# A minibinder against the N-acetyltransferase domain of citrate lyase ligase

The target was the N-acetyltransferase domain of [citrate [pro-3S]-lyase] ligase from Klebsiella pneumoniae. The site was a largely hydrophobic stretch of β-strands, bordered by loops and charged side chains.

Target sequence: MTLILKRVQLLKDKPRREAIDRFLRQHQLSLEADCEMAIIAEYQQRLVGCGAIAGNVLKCIAIDPSLQGEGLSLKLLTELLTLAYELGRSELFLFTKPCNAALFSGAGFWPIAQAGDRAVLMENSRE

The starting binder, a 63-residue helical protein: MTAEEILEDLKKKDPEFAEVARIFLERRVKRHGLNEKGKREVLRQVIARYYAFMIQNGLKPPQ

All structures and effects on binding described here were computed, and none was measured. Each mutant was made from the best design so far, the incumbent, and compared with it.

## Helix 1 and the contacts around the target's Phe95 and Arg118

K12R had no predicted effect on binding. Position 12 lay in the binder's helix 1, where neither lysine nor arginine made lasting contact with the target, and the swap preserved the charge. The starting design remained the incumbent.

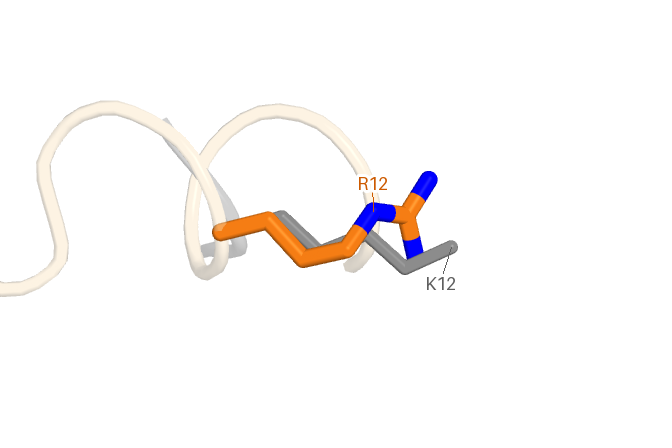
K12R, with the old side chain in gray and the new in orange; target residues, blue in other close-ups, are too distant to appear. The close-ups each come from a single predicted structure, whose polar contacts are dashed; the text goes by what most predictions agree on, which may be fewer bonds.

Q45M, V46D and F53L together made a far looser binder in the prediction and were discarded. All lay in helix 3. Met45 touched the target's Asp34 where glutamine had touched Phe93, and Asp46 set a carboxylate against the target's Phe95. The binder's Phe53 had rested on target residues Phe95, Thr96, Lys97 and Ala119, whereas leucine only grazed that area. Lost aromatic packing and the cost of desolvating an aspartate were both plausible causes, but could not be separated.

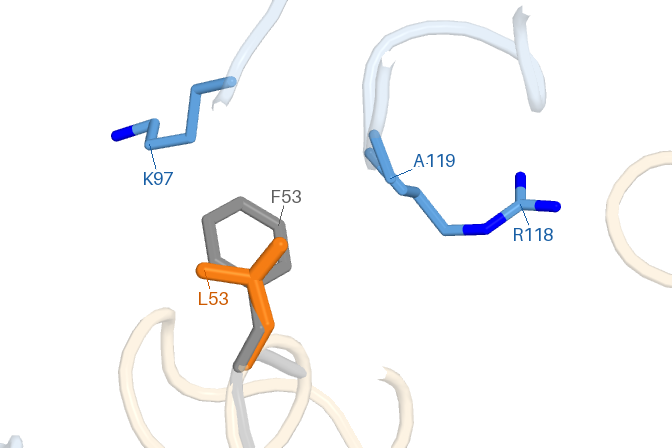
F53L near the target's Lys97, Arg118 and Ala119, with the old binder superposed on the new pose.

With D14G, the complex was predicted to form about as readily as before. The binder's Asp14, in a loop, had made a salt bridge to the target's Arg118, which glycine gave up. The binder's Glu16 also paired with that arginine, perhaps making the aspartate dispensable. The incumbent kept Asp14.

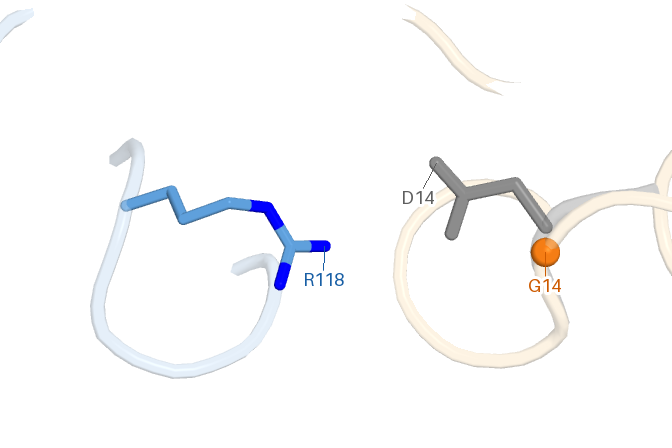
D14G beside the target's Arg118.

## The strand face and its charged borders

R49F shifted modelled binding favorably, and this mutant became the incumbent. In helix 3, Arg49 had formed a salt bridge with the target's Glu32, but it also lay close to the target's positively charged Lys59. Phenylalanine lost the bridge and the contact with target Phe95 while still packing against Val57, Lys59 and Phe93. Relief of repulsion, with a nonpolar ring on a mostly nonpolar surface, probably outweighed those losses.

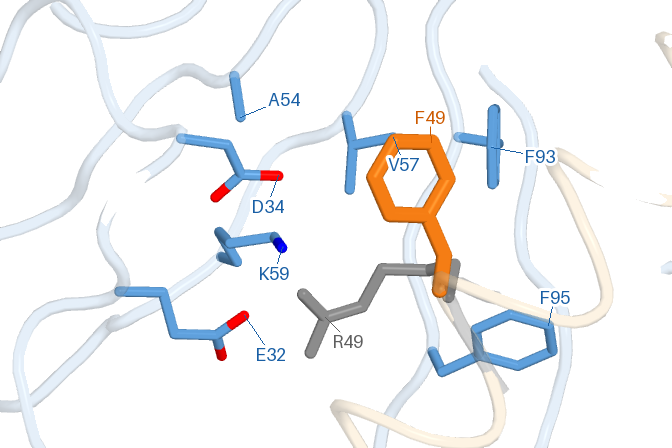
R49F among the target's Glu32, Val57, Lys59, Phe93 and Phe95.

Predicted affinity for the mutant combining R27Y, H32N and L59D fell steeply, and it was dropped. From helix 2, Arg27 had paired with the target's Glu123 and hydrogen-bonded to the backbone of Ser125 and Arg126; tyrosine offered only packing. Asn32, in the same helix, lost the histidine's hydrogen bond to target Glu91, and Asp59, in the binder's tail loop, lost the leucine's contact with target Arg118. The binder's Arg28 and Arg31 also stopped pairing with Glu123. Disruption of this polar network seemed a likely cause, though no single mutation could be blamed.

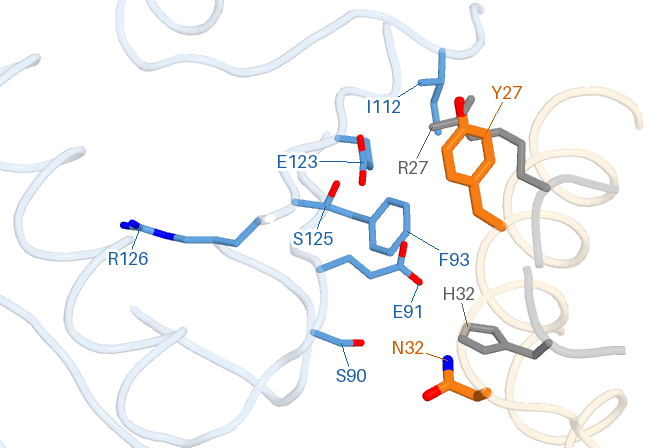
R27Y and H32N with the target's Glu91, Phe93, Ile112, Glu123, Ser125 and Arg126.

The combination of Q45H, F49E and L59M was computed to be favorable, and all three were carried forward in the new incumbent. His45 lay against the target's Phe93, where the preceding design's glutamine had made no stable contact. Glu49 formed a salt bridge with the target's Lys59 and lay across Val57, Phe93 and Phe95, despite the nearby acidic Glu32 and Asp34. The binder's Met59 touched target Arg118 as leucine had. The progression at position 49 from positive to neutral to negative suggested that the lysine governed the local charge preference, although the accompanying mutations may have contributed.

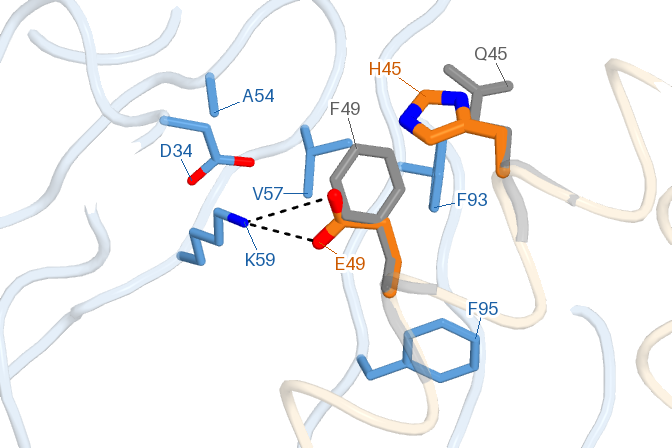
F49E and Q45H with the target's Asp34, Val57, Lys59, Phe93 and Phe95.

F24A, V46I and Q56N gave a binder expected to be neither tighter nor looser, so the incumbent stood. Ala24 in helix 2 gave up the ring's packing against target Phe93, Leu121 and Glu123, merely brushing the leucine. In helix 3, Ile46 contacted target Phe93 where valine had contacted Phe95, and Asn56 preserved the hydrogen bonds to target Ser30 and Glu32. The contacts did not clearly explain why losing so large a ring was tolerated.

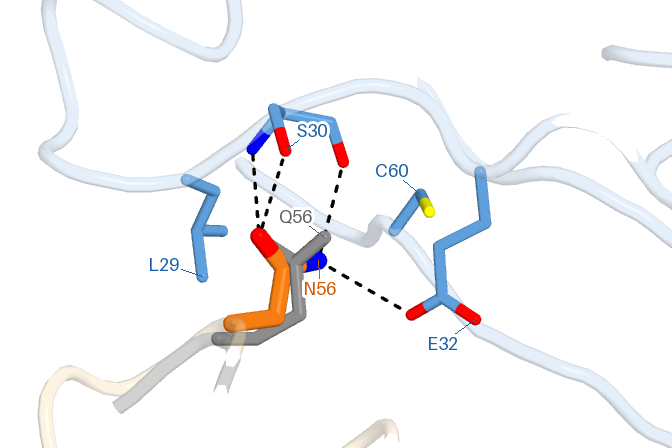
Q56N near the target's Leu29, Ser30, Glu32 and Cys60.

After E16M, I23V and V46I, the modelled complex formed about as readily, and none was retained. Met16 in helix 2 stayed against the target's Ala115 but lost the salt bridge to Arg118, for which the binder's Asp14 was still available. Position 23 only skimmed the target with either side chain. Ile46 reached target Phe93 and Phe95, keeping that contact hydrophobic.

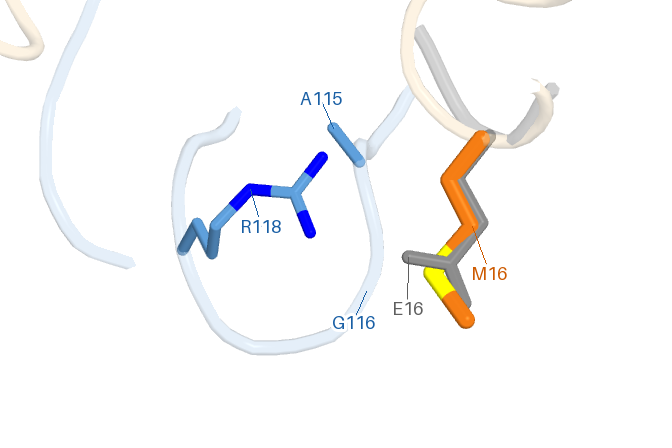
E16M beside the target's Ala115, Gly116 and Arg118.

Placed in the incumbent, E16F, V20A and E49L shifted predicted binding sharply for the worse and were rejected. Phe16 lay on the target's Ala115 and Gly116, with no bridge to Arg118. The binder's Val20 had fitted against target Ala113, Gln114, Ala115 and Leu121, a patch that alanine scarcely reached. Leu49 kept the hydrophobic contacts but lost the pairing with target Lys59. Since removing the charge at position 16 had been tolerated before, positions 20 and 49 were the stronger suspects, though neither was isolated here.

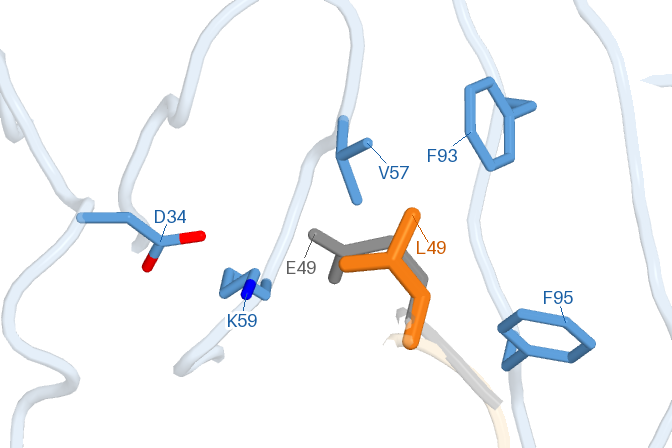
E49L among the target's Asp34, Val57, Lys59, Phe93 and Phe95.

Predicted affinity for the F53Y mutant stayed about the same, and the binder kept Phe53. Tyrosine preserved the packing against target Phe95, Thr96 and Ala119 and added hydrogen bonds to the backbone of Lys97 and Arg118. These may only have repaid the cost of taking the hydroxyl out of water.

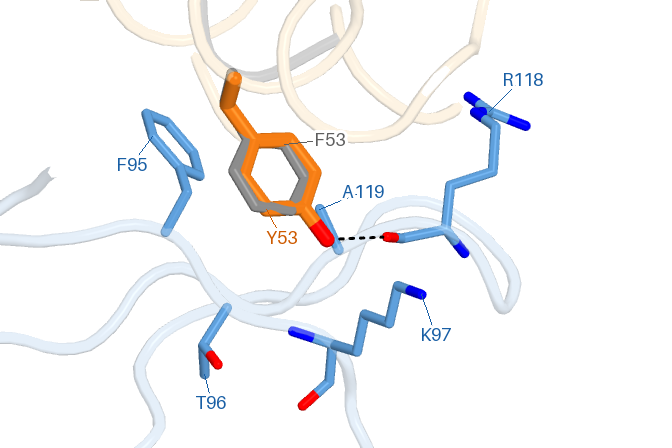
F53Y with the target's Phe95, Thr96, Lys97, Arg118 and Ala119.

H45E had essentially no effect on computed binding, and His45 stayed. Glutamate leaned on the target's Phe93 as histidine had, suggesting that this contact did not require a ring.

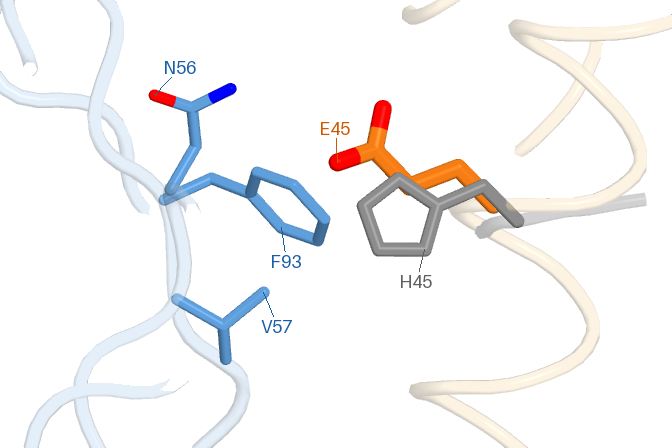
H45E near the target's Asn56, Val57 and Phe93.

## The polar rims and the binder's scaffold

R27H, V46S and Q56H were predicted to make a much looser binder and were not kept. His27 still touched the target's Ile112 but lost the arginine's salt bridge and backbone hydrogen bonds, while the binder's Arg28 also parted from target Glu123. Ser46 hardly met target Phe95. His56 kept a hydrogen bond to target Ser30 but lost those to its backbone and to Glu32. Replacing Arg27 and making position 46 polar had each featured in an earlier large loss, again in company with other mutations.

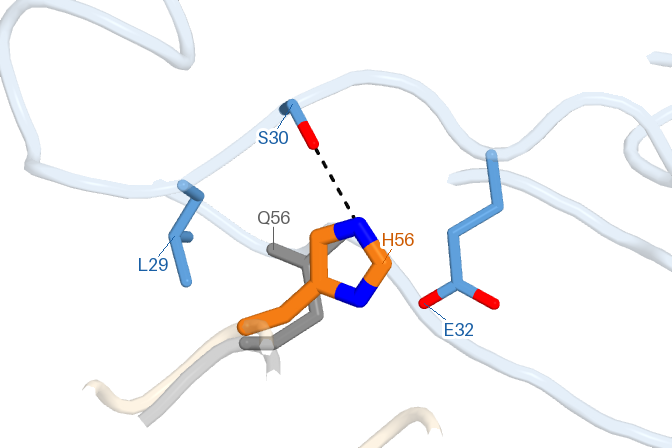
Q56H beside the target's Leu29, Ser30 and Glu32.

Upon R28H, the complex was expected to form about as readily, leaving the incumbent unchanged. Arg28 in helix 2 had made salt bridges to the target's Glu91 and Glu123, whereas histidine hydrogen-bonded to Glu123. The binder's Arg27 and Arg31 probably supplied enough positive charge for this acidic patch.

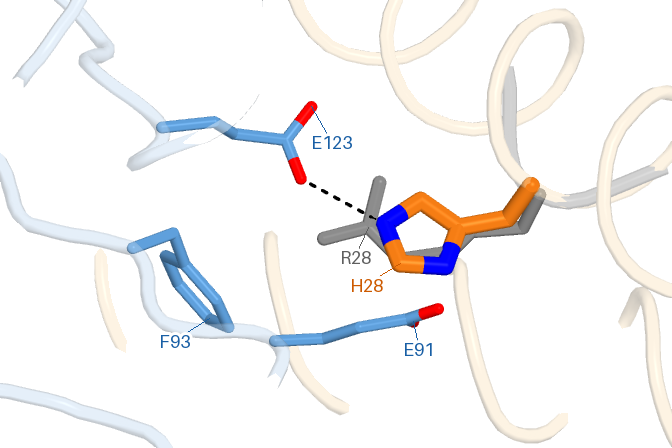
R28H with the target's Glu91, Phe93 and Glu123.

R31T left modelled binding about where it was and was not adopted. A helical turn further on, Arg31 had paired with the same target glutamates and hydrogen-bonded to the backbone of Glu127, while threonine only brushed Glu91. As with Arg28, the neighboring arginines may have made it redundant.

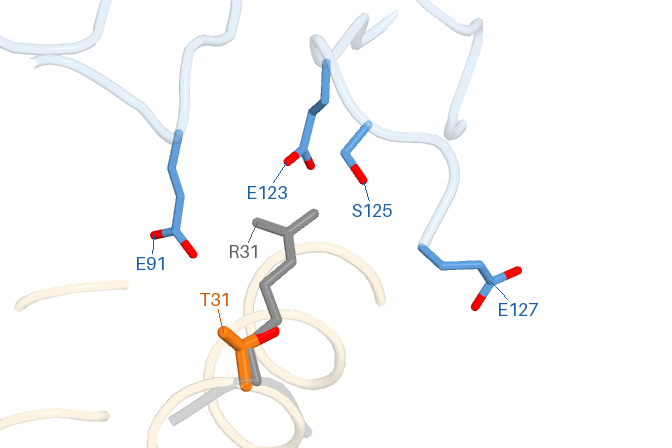
R31T near the target's Glu91, Glu123, Ser125 and Glu127.

Predicted affinity held steady with L10V, R22K and G38Q, and the incumbent remained. These binder positions lay in helices 1, 2 and 3, respectively, and none engaged the target consistently before or after mutation.

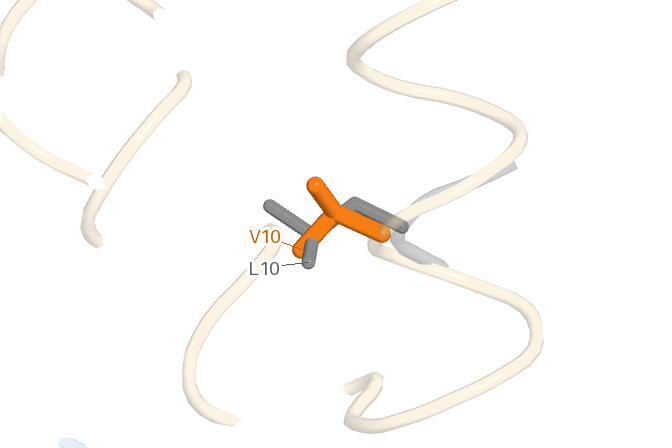
L10V, with no target residue near enough to be shown.

Y50F was neutral in the prediction, and Tyr50 was retained. Phenylalanine at this helix 3 position lost the hydrogen bond to the target's Arg118, but stayed against Phe95 and Ala119 and also touched Ala115. The hydroxyl therefore appeared dispensable.

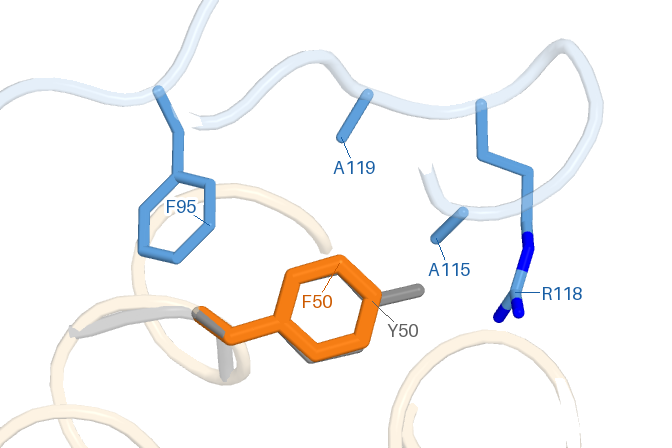
Y50F among the target's Phe95, Ala115, Arg118 and Ala119.

## The interface as a whole

The best design was the one produced by Q45H, F49E and L59M. It differed from the start by Q45H, R49E and L59M, was predicted to bind far better, and had a confidently modelled interface.

Its sequence: MTAEEILEDLKKKDPEFAEVARIFLERRVKRHGLNEKGKREVLRHVIAEYYAFMIQNGMKPPQ

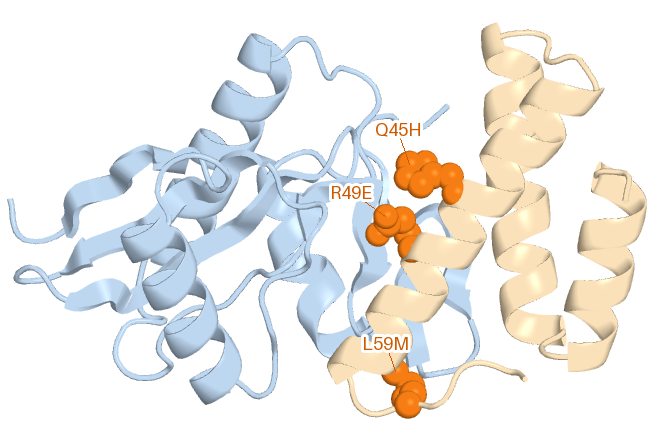
The final complex, with the target in pale blue, the binder in pale orange and the side chains that differ from the start as orange spheres.

The predictions favored a binder that covered the target's strands with nonpolar side chains and matched the charges beside them. The clearest lesson was at binder position 49, next to the target's Lys59: phenylalanine was preferred to arginine, and the best design had glutamate there, together with His45 and Met59. Either phenylalanine or tyrosine served at binder positions 50 and 53, over the target's Phe95.

On the weaker evidence of combined mutations, the predictions also favored valine at binder position 20, valine or isoleucine at 46, an amide at 56, and Arg27 to engage the target's Glu123 and nearby backbone. Salt bridges from binder positions 14, 16, 28 and 31 could each be spared in separate mutants. The changes to avoid were a positive charge at 49 and, more tentatively, replacement of Arg27, a small polar or acidic residue at 46, a smaller side chain at 20 and loss of the ring at 53.